A glutamate on a strand of the ACT domain-containing protein from a Gemmatimonadota bacterium offers a nanobody both a salt bridge and a hydrogen bond. Around it lie more acidic side chains, a small hydrophobic patch and a proline-bearing loop.

Target sequence: MIARYRLSALMENSSALLLRFFACLVRHRIEILGIACTNPAGSPVYEMELSVRADADHVRRAVKQIGAFVGVVEIDYRMEEDDAPQVPSSRGGS

Starting nanobody: QVQLQESGGGLVQAGGSLRLSCAASGSSFSINNLGWYRQAPGKQRELLASIRWSGRTSYADSVKDRFTISRDNAKNTVYLQINSLKPEDTAVYYCNSIEYLSARSRIDYWGQGTQVTVSS

In silico complex, binder last:
Amino acid sequence: MIARYRLSALMENSSALLLRFFACLVRHRIEILGIACTNPAGSPVYEMELSVRADADHVRRAVKQIGAFVGVVEIDYRMEEDDAPQVPSSRGGS
Amino acid sequence: QVQLQESGGGLVQAGGSLRLSCAASGSSFSINNLGWYRQAPGKQRELLASIRWSGRTSYADSVKDRFTISRDNAKNTVYLQINSLKPEDTAVYYCNSIEYLSARSRIDYWGQGTQVTVSS
Repeated sequence: MIARYRLSALMENSSALLLRFFACLVRHRIEILGIACTNPAGSPVYEMELSVRADADHVRRAVKQIGAFVGVVEIDYRMEEDDAPQVPSSRGGS
Repeated sequence: QVQLQESGGGLVQAGGSLRLSCAASGSSFSINNLGWYRQAPGKQRELLASIRWSGRTSYADSVKDRFTISRDNAKNTVYLQINSLKPEDTAVYYCNSIEYLSARSRIDYWGQGTQVTVSS
């Protein structure tokens, strides 16, 4: 089932690692919709945030492989919710 | 080097709320992962919530409905809003900051803690 996912990784700032990271996504047929990278000055790690479109199994496999790369501190993913408004939800009584 | 000072703890009745604050000083505040932990007597220290420098948050399942982590960059402060408190939430609450030296090496900074006591 193809859906949108948000990938979030903490990883070293290394050109070789970035190349491997994106090559892994391409190999698993993961379409990149958007990229954001946060690396305040002085930090040896980046936070990479990606919005992607892909099959659920392809994302799961890619994230597992990337998580094993030397230089990746952690990576996770979660399915993106569509354009639902941000409304504080309360569960009403009966 | 980062120094952390928690505040906002105290005695509260069950069902009540508290807002914990953690003021940070030092050159690394803006690049650290920040988190809140708690430790009850005789138990292991437990991660409750974390917030990355990007603003991405994460919560332990046990508290995700009741606790909210946030940060205020202008004040170099991270907060934990704790609602619907139960006696089992009684613990010392600690602020944590992580400084990464590499992907395999990090330094955890801890505050001295603030006591939260929830009476029935």

All structures here, and all verdicts on whether binding improves, declines or holds, come from computation rather than measurement. Residues are numbered sequentially along each chain, not by an antibody scheme.

That glutamate is the target's E47. In the binder's CDR2, R52 forms salt bridges with target E47 and E74, S54 hydrogen-bonds to E47, W53 rests on T38 and P40, and R56 pairs with E49 and D76. In CDR3, Y100 covers target L10, V45 and V73, while A103 meets E12 and G71. Each variant is built on, and compared with, the best design so far, the incumbent.

## Variant 1: S54R, A103F

With S54R and A103F, predicted binding is about unchanged. R54 keeps a hydrogen bond with target E47 and reaches T38, and F103 adds target V70 to the alanine's contacts. The extra contact brings no net benefit, so neither replacement is kept.

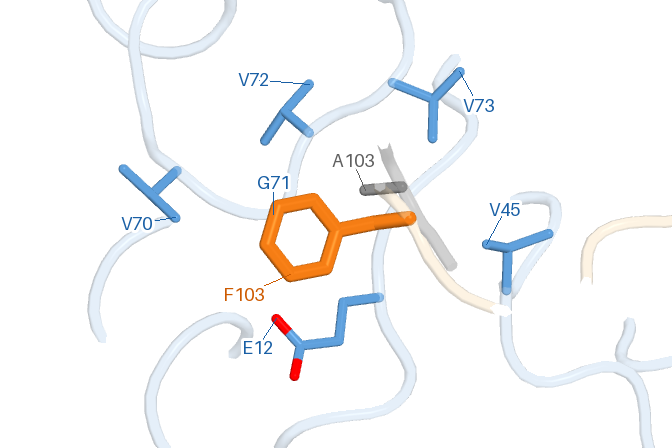
A103F is shown with the old side chain in gray, the new in orange, and target residues including E12, V70 and G71 in blue. Here and below, any dashes link polar atoms that lie close in one sampled model; some don't hold up in repeat predictions, and the text doesn't count them.

## Variant 2: R52M, S54G

The pair R52M and S54G is predicted to bind more weakly and is dropped. No reliable pose emerges, but methionine cannot reproduce the arginine's salt bridges to target E47 and E74, and glycine has no hydroxyl to offer E47. Either loss could matter.

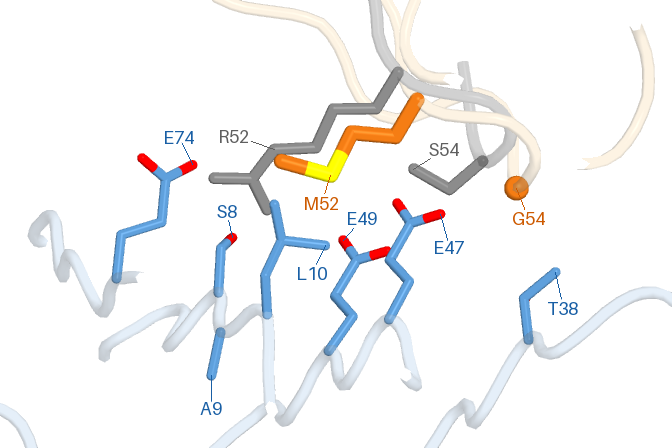
R52M and S54G appear beside target S8, E47 and E74.

## Variant 3: Y100K, S102D

Y100K with S102D is computed to be strongly unfavorable, and the incumbent stands. The binder cannot be placed with confidence. S102 only grazed target P44 and V45, so suspicion falls on trading the Y100 ring for a charge over the hydrophobic patch.

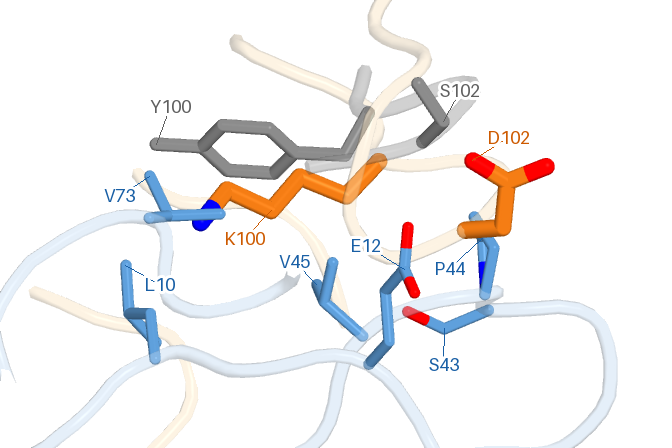
Y100K and S102D are overlaid on the earlier pose, near target L10, P44, V45 and V73.

## Variant 4: R52Y, W53F

The predicted effect of R52Y and W53F is neutral, and they are not adopted. The pose shifts, though F53 still lies on target T38 and P40. Y52 gives up the salt bridges but packs against target E47 and E74 and hydrogen-bonds to E74, which may compensate.

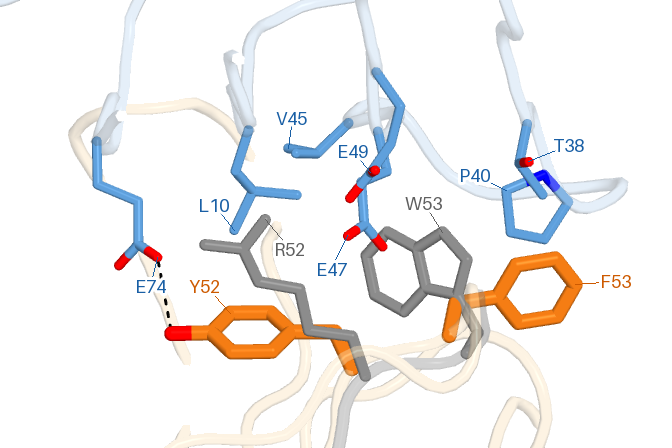
R52Y and W53F are drawn with target T38, P40, E47 and E74.

## Variant 5: Y100D, L101Y, R104K

By the model, a binder carrying Y100D, L101Y and R104K is far less likely to bind, so it is discarded. Its pose is uncertain. L101 and R104 merely brushed target P44 and V70, making a carboxylate on the hydrophobic patch the likeliest problem, though it is not isolated.

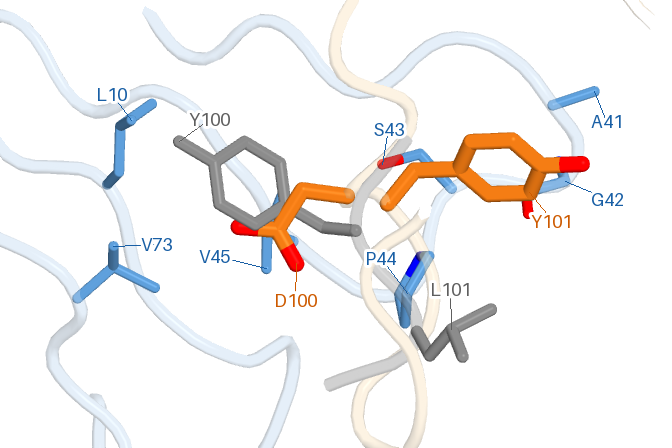
Y100D and L101Y are laid onto the earlier pose beside target L10, P44 and V45.

## Variant 6: I31V, Y100H, S102D

I31V, Y100H and S102D have a large negative predicted effect and are left behind. There is no dependable pose to inspect. Binder I31 and S102 were peripheral, while histidine, smaller and more polar than tyrosine, may cover target L10, V45 and V73 poorly.

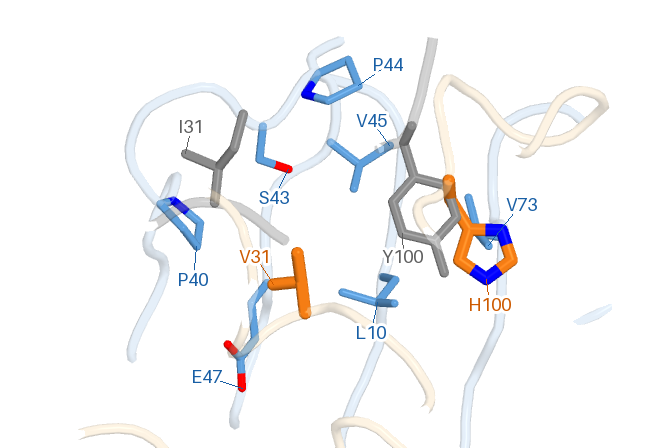
Y100H and I31V are shown with target L10, P40, V45 and V73.

## Variant 7: T57S, Y100M

Combining T57S and Y100M weakens predicted binding, and the incumbent remains. The pose is again unresolved. T57 hardly touched target R78, which suggests that flexible methionine, although hydrophobic, is an imperfect substitute for a flat ring at position 100.

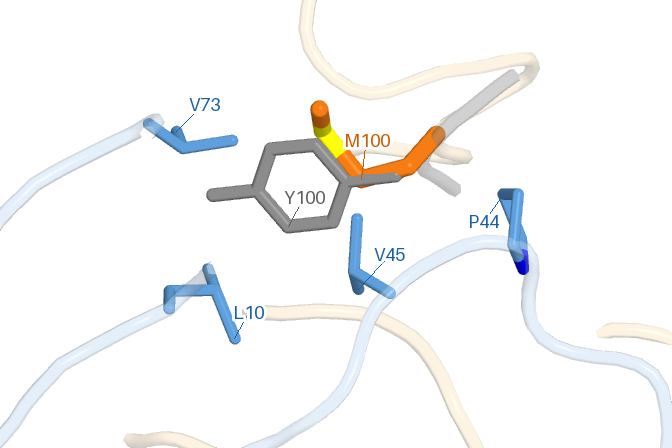
Y100M appears with target L10, P44, V45 and V73.

## Variant 8: R56W

With R56W alone, the nanobody is predicted to bind more tightly. The arginine had salt bridges to target E49 and D76 but sat near the like charge of R78. Tryptophan spreads across target R6, S8, D76, Y77 and R78 and hydrogen-bonds to D76. Binder R52 also gains a hydrogen bond to the target's S8 backbone, and S54 gains one to E49.

Broad packing and relief from repulsion probably outweigh the salt bridges, which are often worth little on an exposed surface. This variant becomes the incumbent.

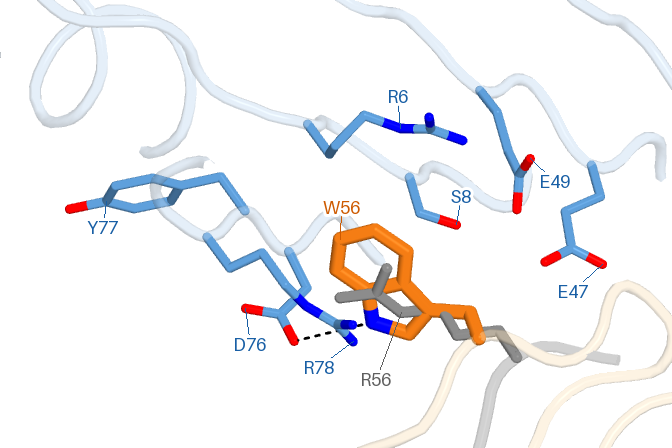
R56W is drawn among target R6, S8, D76, Y77 and R78.

## Variant 9: S30W

S30W makes little difference to predicted binding and is not retained. This CDR1 serine had no steady contact, whereas tryptophan reaches target P40 and A41. Elsewhere, A103 gains a backbone hydrogen bond to target E12, but S54 loses its packing on E47 and W56 its bond to D76, so the changes may cancel.

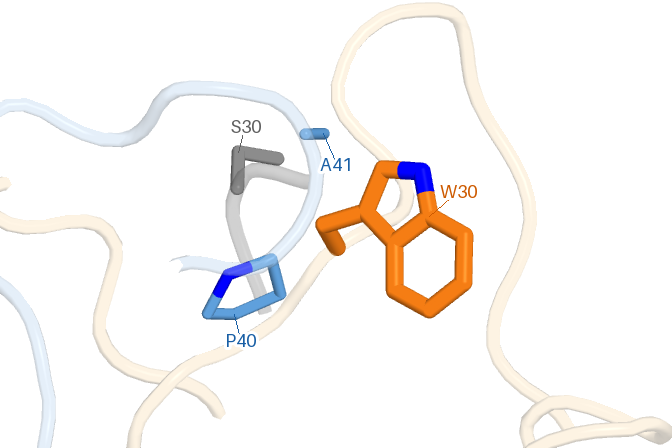
S30W is shown by target P40 and A41, with the old binder laid onto the new pose.

## Variant 10: I31A, R52K

Together, I31A and R52K are computed to be highly unfavorable and are set aside. The pose moves, with A31 settling on target P40. K52 pairs with target E74 and D76 but lacks the arginine's hydrogen bonds to S8 and its packing on L10 and E47. Binder S54 and W56 lose contacts too. The cost may lie in this displaced CDR2 and cannot be assigned to either replacement alone.

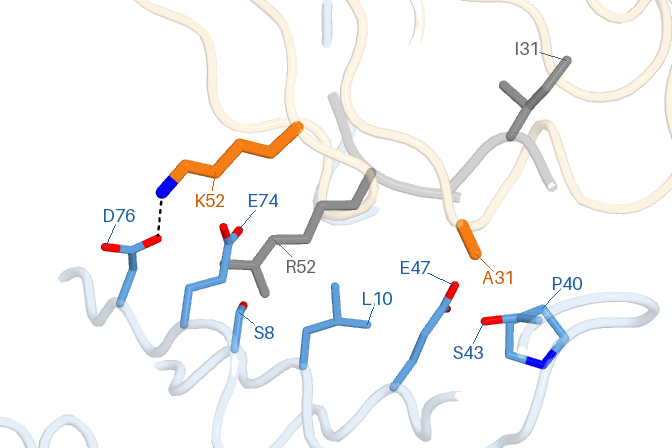
R52K and I31A appear with target S8, P40, E74 and D76.

## Variant 11: F29Y, N32Y, Y100D

Much weaker binding is predicted for F29Y, N32Y and Y100D, so none is kept. No trustworthy pose results. F29 had no stable contact, but N32 hydrogen-bonded to target S43. Disturbing that bond may compound the cost of aspartate at position 100.

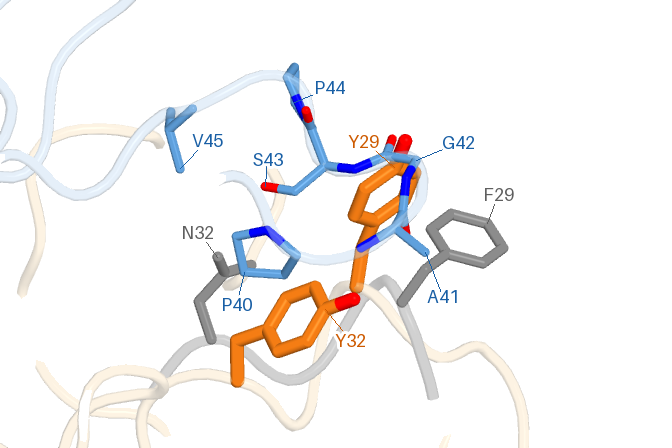
N32Y and F29Y are overlaid on the earlier pose along the target loop from P40 to V45.

## Variant 12: R52F, S54T, T57R

The predicted effect of R52F, S54T and T57R is strongly negative, leaving the incumbent in place. F52 touches target E47 and E74 but, unlike arginine or tyrosine, has no polar group to offer them. T54 holds target E47 while losing E49, and R57 exchanges a backbone hydrogen bond with target R78 for contact with G93. W56 also loses its bond to D76. The accumulated polar losses plausibly explain the decline.

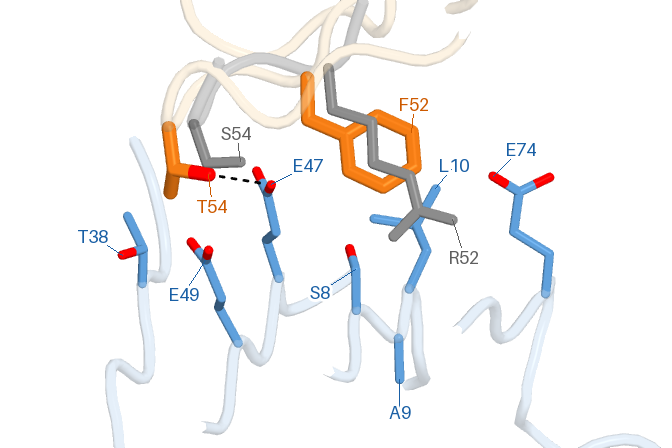
R52F and S54T are drawn with target S8, T38, E47 and E74.

## Variant 13: S30W, R52K, S58N

S30W, R52K and S58N make the design more likely to bind, by the model, and all are carried forward. W30 lies on target P40 and A41, and N58 makes a new hydrogen bond to target D76 as W56 loses its own. K52 bridges target E74 and D76, this time preserving the bonds to S8 and the packing on L10 and E47. The contrast with variant 10 suggests that lysine works here when it stays seated against S8, though no single replacement can take the credit.

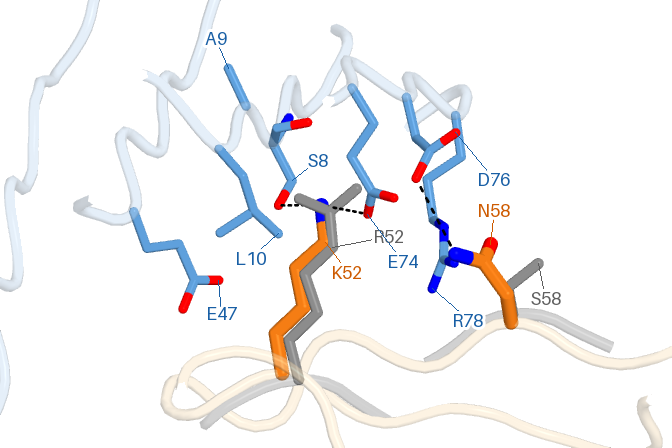
R52K and S58N are shown near target S8, E74, D76 and R78.

## Variant 14: E99M, A103S

E99M with A103S is computed to be favorable and gives the next incumbent. S103 packs like the alanine and hydrogen-bonds to target E12, where the earlier bond was through backbone. W30 moves from target A41 onto G42 and P44, and W53 adds N39. Contacts say nothing about position 99, where neither residue steadily touches the target, although shedding a negative charge may help against an acidic site.

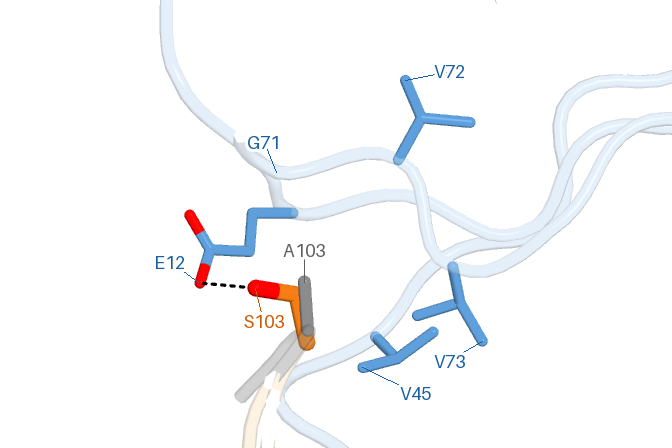
A103S appears beside target E12, G71 and V73.

## Variant 15: S54P, S103D

Predicted binding falls sharply with S54P and S103D, and both are rejected. Without a credible pose, the reasons are inferred. Proline lacks both the hydroxyl and the backbone NH with which serine can engage target E47, and aspartate would face the like charge of target E12.

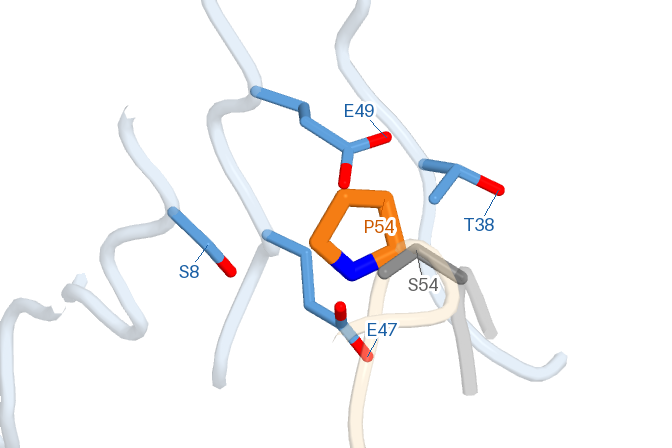
S54P is laid onto the earlier pose near target T38, E47 and E49.

## Variant 16: N32R, S54N, N58S

The set N32R, S54N and N58S is predicted to bind far more weakly and is not taken up. In a shifted pose, R32 leaves target S43 for a salt bridge with E47, while N54 turns from E47 to S8 and E49. Binder K52 loses its hold on S8 and E47, and position 58 is marginal before and after. The new salt bridge seems a poor trade for the CDR2 network.

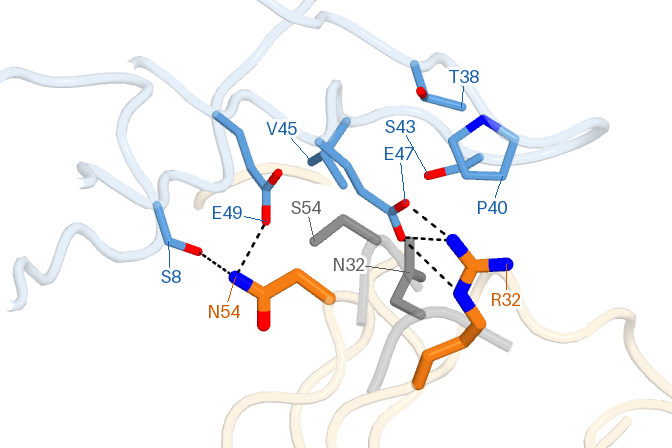
S54N and N32R are drawn with target S8, S43, E47 and E49.

## The resulting design

The best design is variant 14, which carries S30W, R52K, R56W, S58N, E99M and A103S. It has a confidently modelled interface and is predicted to bind far more tightly than the start.

Final sequence: QVQLQESGGGLVQAGGSLRLSCAASGSSFWINNLGWYRQAPGKQRELLASIKWSGWTNYADSVKDRFTISRDNAKNTVYLQINSLKPEDTAVYYCNSIMYLSSRSRIDYWGQGTQVTVSS

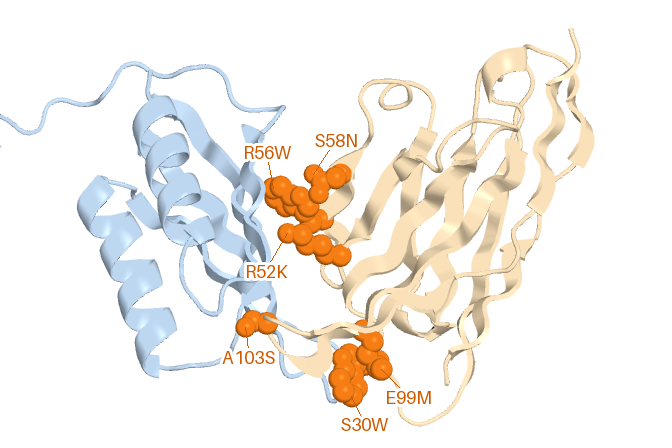
The whole final complex shows the target in pale blue and the binder in pale orange, with side chains that differ from the start as orange spheres.

The predictions favor a polar CDR2 center flanked by aromatic rings. Binder position 52 suits a hydrogen-bond donor that reaches target E74, with lysine also holding S8 in the best design, and position 54 suits a serine bonded to E47. Tryptophan at 56, lying across the target's strands, is the only individually isolated gain. An aromatic at 53 covers target T38 and P40, and tyrosine at 100 covers V45 and V73. At the edges, small polar residues at 32 and 103 meet target S43 and E12.

The predictions disfavor every tested combination that removes Y100, puts a nonpolar side chain at 52, adds aspartate to CDR3, or pulls position 54 away from the target's E47.